User: What are we starting from?
The target, an AAA family ATPase from Sulfolobaceae: MISDEGNIILYFNDNRTIIPPPSVPSGLVKMLTILTAISLKPKVLAIDEIENSLHLKYIERLLDILDNFSNDTQIILTTHSPLVIDLVKPSDLIILYKEGSSTKIRRVNKKDEELRNYLVEKGITLSDAYFYGVL
The starting design, a 71-residue minibinder: QSKKEKKERKANLKYLLKIIAKLAKKNDKNKKDYIELLELLKEIAKGEGDGDDDEIIQEIDKLLKKFLKKS

Here is the predicted structure of the unmutated complex.
């Protein structure tokens, strides 16, 4: 049986490739997998739970590098980490939630500058605002 | 941890590096980004501290040299 958590998914024109996480967690294996995936030049690269197996200090650099590749490949990340949420631009954040059996989506409806000013005024982080329900 | 787990990790790393070396096409648009990613990989390899990673670090260095020479 294959776990769906921690997958890396590559989308090409009319197919997709799913790379499951290794049986042994390793940040190095994960990083090499991501480098290999982006080298294949997919249309979309999806990385489930980007923070798993990686120390926070490496995640910030990884996110910067992935942003640079986003001109050629659409990159989609998922995360449960408040620390990762605090590293992304609010305009890039998509919030999924359940209402009954339906999955719903919403985006942050403030411009990045307005939200930044709001967060500074309130003395809270983006992840705080997310968990407080004010996004 | 176990000998089997270390063997699987090393095998995965070698396999991925072979793929990267084969796919290292002349994609100069992202050359700087590839260098930064390879340098990050080296830092992670040193931090995880497994004696087998010296071989992996050497392979990463070979790729870095290849990217630096293509400019």
């Amino acid at each position: 049986m294959i776990s769906d958590e921690g997958n890396i998914i590559l989308y090409f024109n009319d197919n997709r490739t799913i790379i499951p996480p290794p049986s042994v967690p390793s940040g190095l294996v994960k990083m090499l997998t991501i480098l290999t995936a982006i080298s294949l030049k997919p249309k979309v690269l999806a990385i489930d739970e980007i923070e798993n197996s990686l120390h926070l200090k490496y995640i910030e650099r990884l996110l910067d590098i992935l942003d640079n590749f986003s001109n050629d490949t659409q990159i989609i990340l998922t995360t449960h980490s408040p620390l990762v949420i605090d590293l992304v631009k609010p305009s890039d954040l998509i919030i999924l939630y359940k209402e009954g059996s339906s999955t719903k989506i919403r985006r942050v409806n403030k411009k990045d500058e307005e939200l930044r000013n709001y967060l500074v005024e309130k003395g809270i982080t983006l992840s705080d605002a997310y968990f407080y329900g004010v996004l | 941890q176990s000998k089997k787990e270390k063997k699987e990790r090393k095998a995965n790393l070698k396999y991925l590096l072979k793929i990267i070396a084969k796919l290292a096409k002349k994609n100069d648009k992202n050359k700087k980004d590839y260098i930064e990613l390879l340098e990050l990989l080296k830092e992670i390899a040193k931090g995880e501290g497994d004696g087998d990673d010296d071989e992996i670090i050497q392979e990463i260095d070979k790729l870095l040299k290849k990217f630096l020479k293509k400019s």

Expert: The binder lays two helices across a largely hydrophobic, helical site. The first covers the target's Val29, Leu32 and Thr36; the second runs over its Leu28, Met31, Leu35, Tyr58 and Ile65. All structures and outcomes here are computed, with nothing measured. Each round makes replacements in the best binder so far, called the reference.

User: What do L13A and L37M do?

Expert: Predicted binding is greatly improved, and this becomes the reference. Leu13 rests on the target's Leu28, Val29 and Leu32, whereas Ala13 only grazes the leucines. Met37 keeps the target's Leu35 and Ile65 and adds Phe69. Less bulk at 13 may let the helices settle, though either replacement could be responsible.

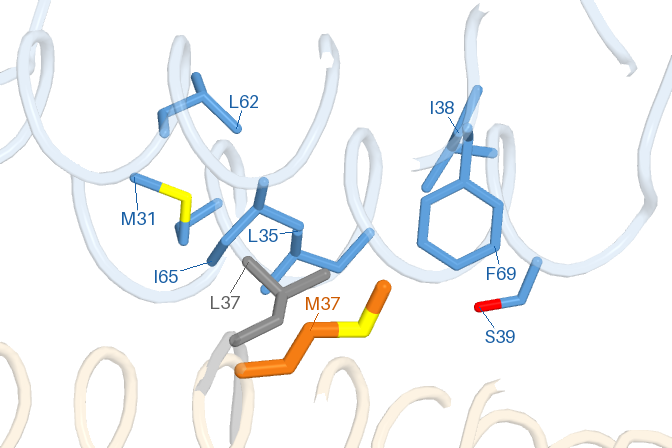
L37M near the target's Leu35, Ile65 and Phe69, with the old side chain gray, the new orange and target residues blue. The close-ups each come from a single predicted structure, whose polar contacts are dashed; the text goes by what most predictions agree on, which may be fewer bonds.

User: And N12L with I20V?

Expert: The pair is computed to be favorable and joins the reference. Leu12 reaches the target's Val29, where Asn12 had no steady partner, while the smaller Val20 retains Leu35 and Thr36. The binder's Asn27 and Asn30 also gain hydrogen bonds to the target backbone, so the benefit may be indirect.

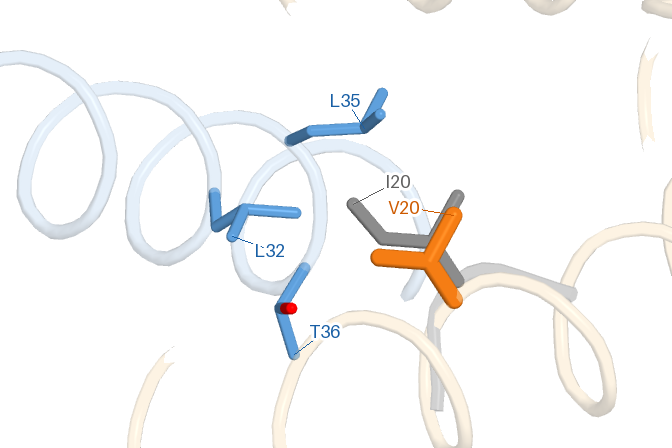
I20V beside the target's Leu32, Leu35 and Thr36.

User: How do I44L and E48V fare?

Expert: They reduce predicted binding. Leu44 meets the same target residues as Ile44, including Met31 and Tyr58. Valine, however, cannot reproduce Glu48's hydrogen bonds to the target backbone at Gly27 and Leu28. These begin a helix, where exposed amide groups generally suit a carboxylate.

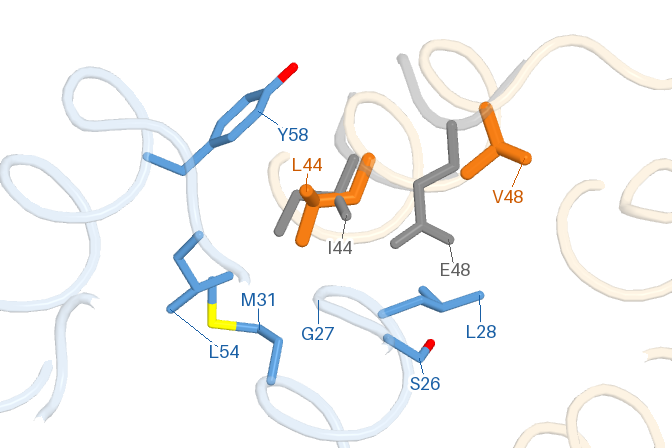
I44L and E48V by the target's Gly27, Leu28, Met31 and Tyr58.

User: What about R9H and L16I?

Expert: Predicted binding is sharply reduced. Position 9 shifts from the target's Ser26 to Val29, which the binder's Leu12 loses. Ile16 still meets the target's Leu32, but its branching near the backbone may suit the helix less well.

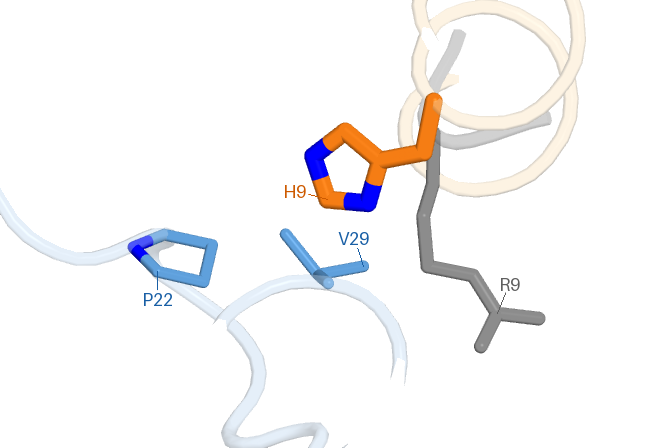
R9H near the target's Pro22 and Val29, with the old binder laid onto the new pose.

User: L12M and L23K?

Expert: These leave predicted binding essentially unchanged, so the reference stays. Met12 takes over the contact with the target's Val29. Lys23 lies against its Ser39 and Leu40 as leucine does, presumably using its hydrocarbon stem.

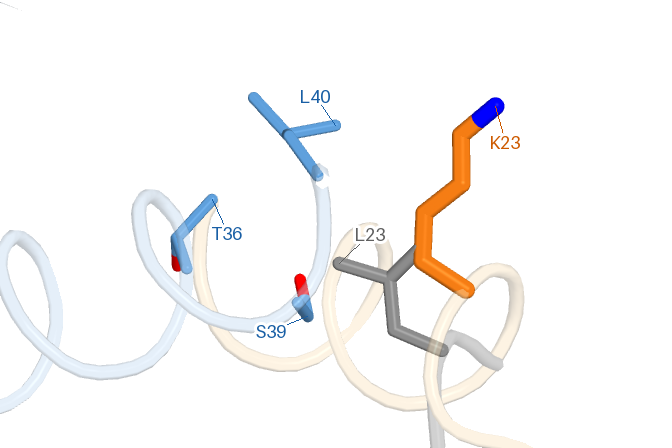
L23K beside the target's Thr36, Ser39 and Leu40.

User: What happens with E5R, L12Q and L40N?

Expert: Together they are computed to be unfavorable. Arg5 and Gln12 keep the target's Val24 and Val29, respectively. Asn40 gains a hydrogen bond to the target's Arg61 but gives up Met31 and Leu62, probably a poor exchange in a hydrophobic hollow.

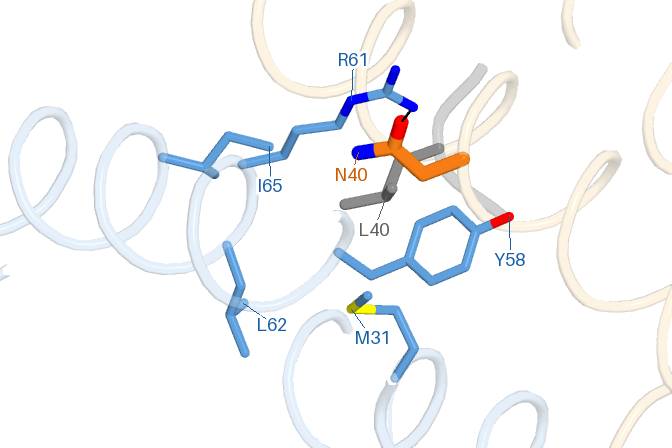
L40N among the target's Met31, Tyr58, Arg61 and Leu62.

User: And A13G with L40R?

Expert: Predicted binding is reduced. Gly13, like alanine, hardly reaches the target, and glycine tends to loosen helices. Of leucine's target partners, Arg40 keeps only Tyr58, and it brings a positive charge near Arg61.

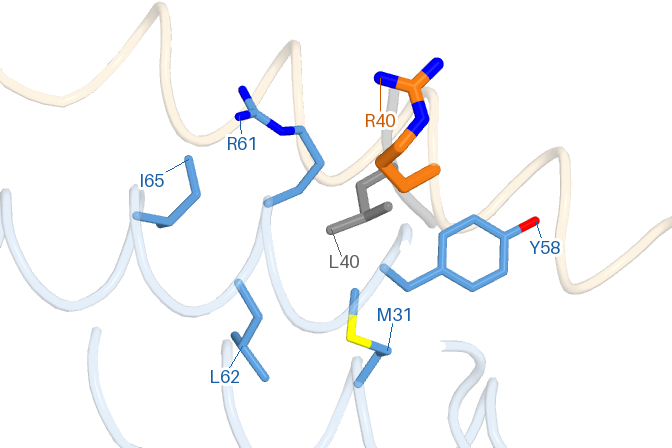
L40R near the target's Met31, Tyr58 and Arg61.

User: What of L16M and L23K?

Expert: Predicted binding holds about level, and neither is kept. Met16 extends from the target's Leu32 to Val29 and Thr33, while the binder's Leu12 loses Val29. Lys23 again preserves leucine's contacts.

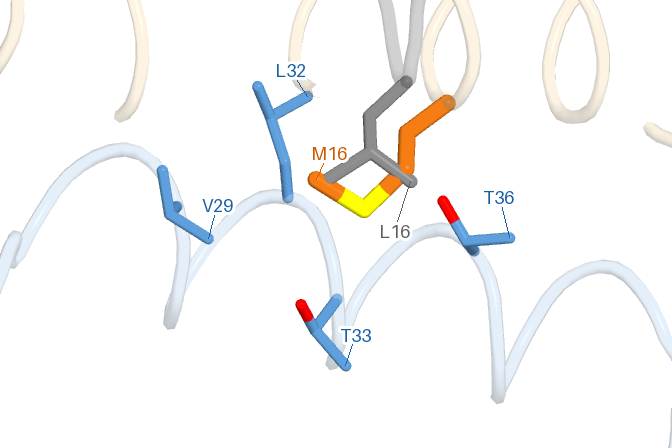
L16M beside the target's Val29, Leu32 and Thr33.

User: How about Y34F and E48G?

Expert: This round is computed to be strongly unfavorable. Without the hydroxyl, Phe34 loses the hydrogen bond to the target's Ser39; it also leaves Phe69, keeping only Leu35. Gly48 forfeits the bonds to the target backbone. Polar anchors thus vanish from both ends of the second helix.

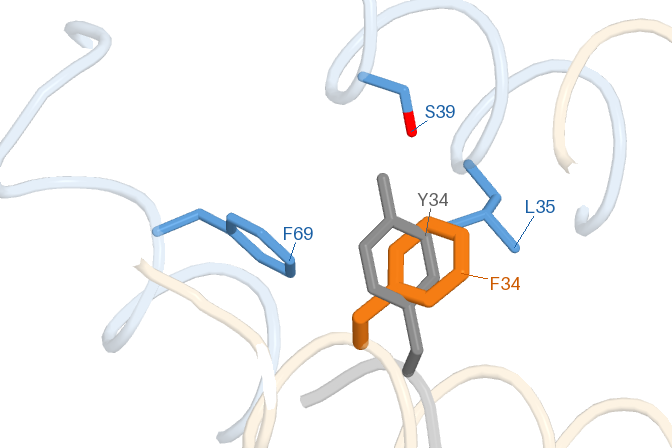
Y34F by the target's Leu35, Ser39 and Phe69.

User: L17R and E43Q?

Expert: Predicted binding is much reduced. Leu17 sits against the target's Leu32, while Arg17 finds no steady partner. Neutral Gln43 trades the salt bridge with the target's Arg61 for a backbone-mediated hydrogen bond with Tyr58. Either loss could matter.

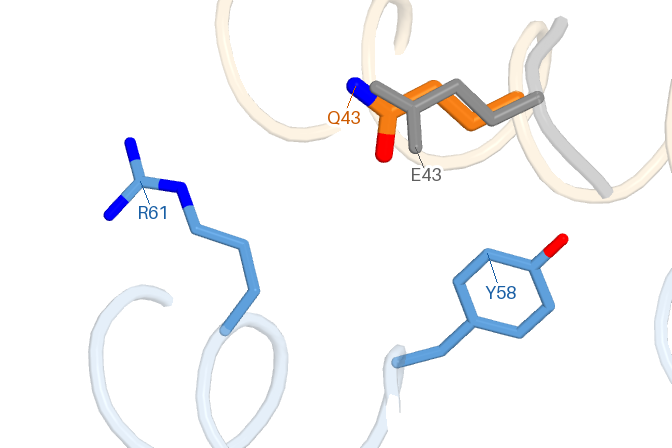
E43Q near the target's Tyr58 and Arg61.

User: What do N30R and L41A do?

Expert: They leave predicted binding about where it was and are not adopted. Ala41 only brushes the target's Leu28, Met31 and Leu32, which leucine covers. Arg30 replaces hydrogen bonds to the target's Lys41 and Phe69 backbone with one to the Ile38 backbone and a salt bridge to Asp72. Gains and losses may cancel.

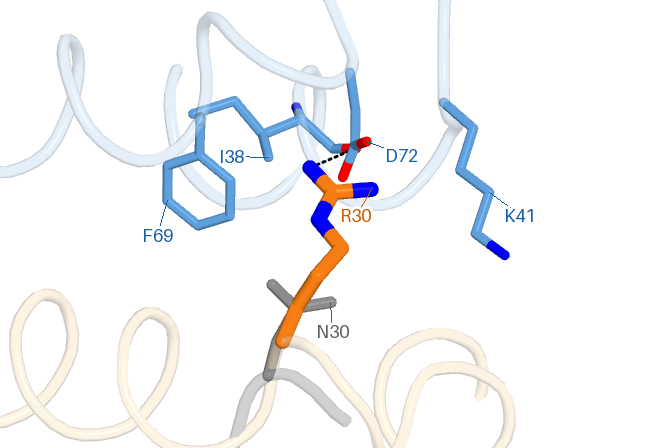
N30R among the target's Ile38, Lys41, Phe69 and Asp72.

User: And L40Q with E48R?

Expert: The combination is computed to be unfavorable. Gln40 bonds to the backbone of the target's Tyr58 but loses Leu62. Arg48 reverses the charge and loses glutamate's backbone bonds, and the binder's Glu43 no longer pairs with the target's Arg61.

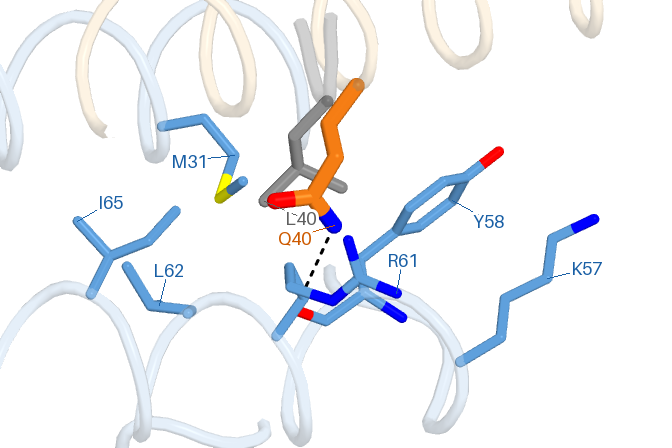
L40Q among the target's Met31, Tyr58, Arg61 and Leu62.

User: What about E36L and I44L?

Expert: Predicted binding is greatly reduced, and the binder cannot be placed with confidence. In the reference, Glu36 touches the target's Ile65, and Ile44 sits among Gly27, Leu28, Met31 and Tyr58. Without a reliable pose, contacts cannot explain the drop, although both rounds containing I44L fare poorly.

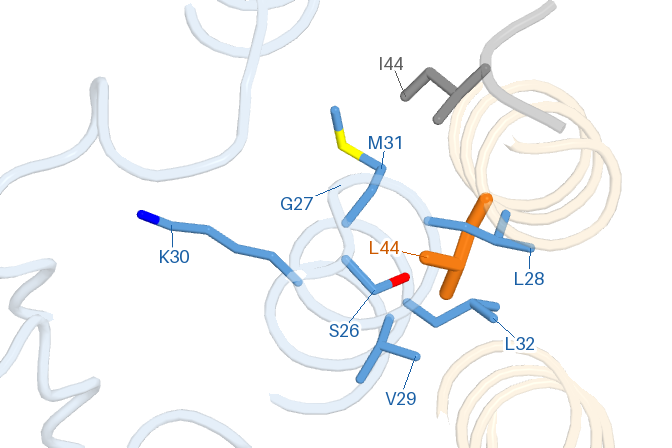
I44L near the target's Gly27, Leu28 and Met31, with the variant laid onto the earlier design's pose.

User: L40F and E48M?

Expert: These are computed to be highly unfavorable. Phe40 keeps leucine's target partners and adds Ile65, but Met48 merely skims the target's Leu28, without the backbone bonds. The extra contact evidently does not compensate, and the ring may itself be too bulky.

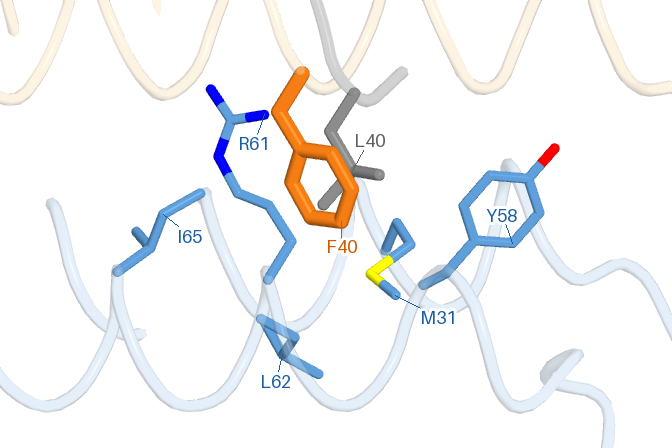
L40F among the target's Met31, Tyr58, Leu62 and Ile65.

User: How do E8I, L12N and D33F fare?

Expert: Predicted binding is improved, making this the reference. Asp33 touches only the target's Phe69, whereas Phe33 also reaches Leu35, Ile38 and Ile65, a hydrophobic patch suited to a ring. Ile8 picks up the target's Val24, which Glu8 did not hold, and the restored Asn12 keeps Val29. Phe33 is a plausible contributor, but its effect is not isolated.

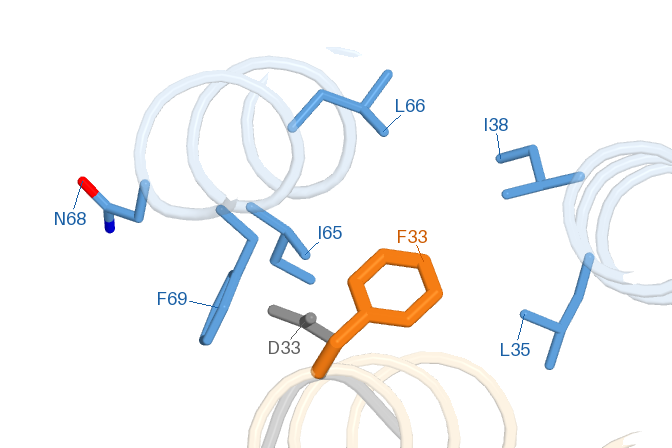
D33F against the target's Leu35, Ile38, Ile65 and Phe69.

User: And Q1V with A13M?

Expert: Predicted binding is steeply reduced. Val1 loses glutamine's faint touch on the target's Val24 and Pro25. Met13 spans the target's Leu28, Val29 and Leu32, as the original leucine did, while the binder's Ile8, Arg9 and Asn12 lose their previous partners. Bulk here may push the first helix out of position.

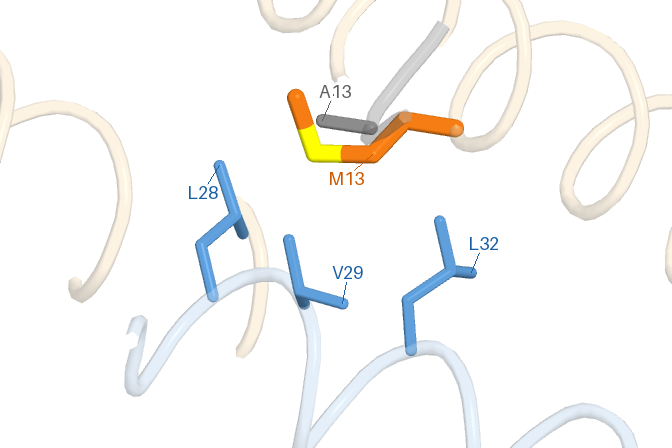
A13M by the target's Leu28, Val29 and Leu32.

User: What happens with R9S and L41V?

Expert: They are computed to be unfavorable. Ser9 only grazes the target's Ser26, where arginine rests, and the binder's Glu48 loses its hydrogen bond to that serine. Val41 keeps the target's Met31 and Leu32 but loses Leu28. Since alanine at 41 was tolerated alongside N30R, reduced size alone is a doubtful explanation.

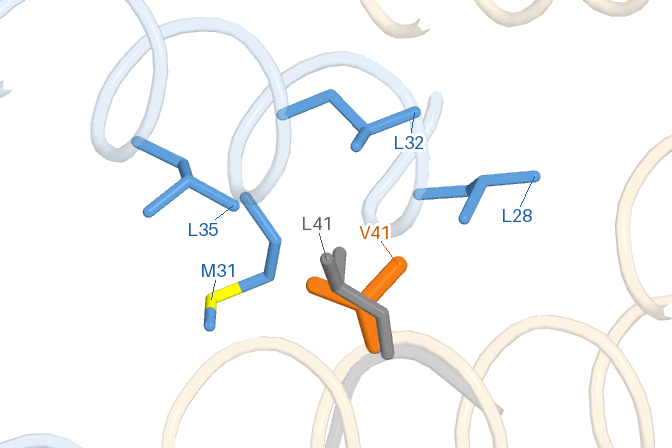
L41V near the target's Leu28, Met31 and Leu32.

User: N27K, D53N and L68E?

Expert: Predicted binding is practically unchanged, so the reference stands. Lys27 gives up asparagine's hydrogen bonds to the target's Lys41 and Ser39 backbone, suggesting they are dispensable. Asn53 comes just within reach of the target's Leu28, and position 68 has no steady partner either way.

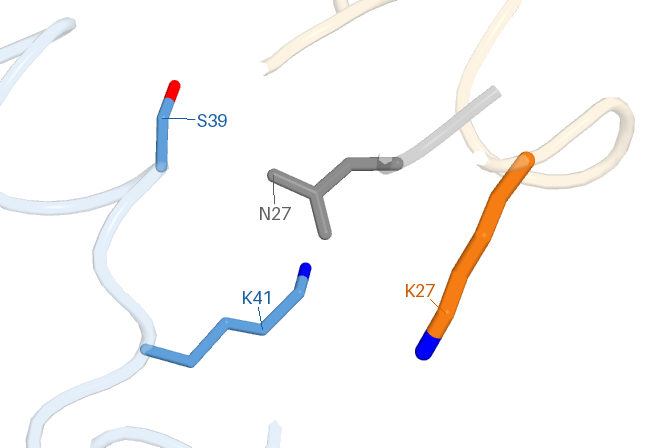
N27K beside the target's Ser39 and Lys41.

User: Which design is best overall?

Expert: The one carrying E8I, L13A, I20V, D33F and L37M. Its modelled interface is confident, and its predicted binding is greatly improved over the start.
Its sequence: QSKKEKKIRKANAKYLLKIVAKLAKKNDKNKKFYIEMLELLKEIAKGEGDGDDDEIIQEIDKLLKKFLKKS

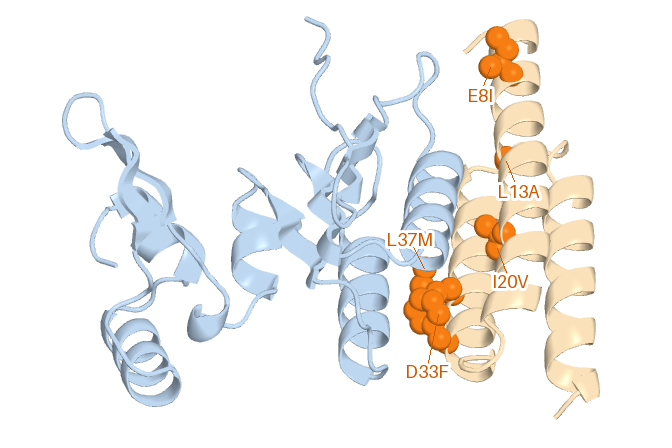
The final complex, with the target pale blue, the binder pale orange and side chains that differ from the start as orange spheres.

User: So what does this target want from a binder?

Expert: The predictions favor a hydrophobic center with polar anchors around it, though replacements always came in groups, so individual preferences are inferences. On the binder's second helix, Phe33, Met37, Leu40 and Ile44 cover the target from Phe69 to Leu28. On the first, Leu16 and Leu17 meet the target's Leu32 and Val20 meets Leu35 and Thr36, while position 13 seems best as a small alanine.

At the edges, they favor the binder's Glu48 by the target's Ser26 and Gly27, Glu43 against Arg61, Tyr34 bonded to Ser39, and Arg9 beside Ser26. Binder positions 12, 23 and 27 appear more forgiving.

They argue against bulk or glycine at 13, polar or aromatic residues at 40, arginine at 17, leucine at 44, and giving up the carboxylate at 48.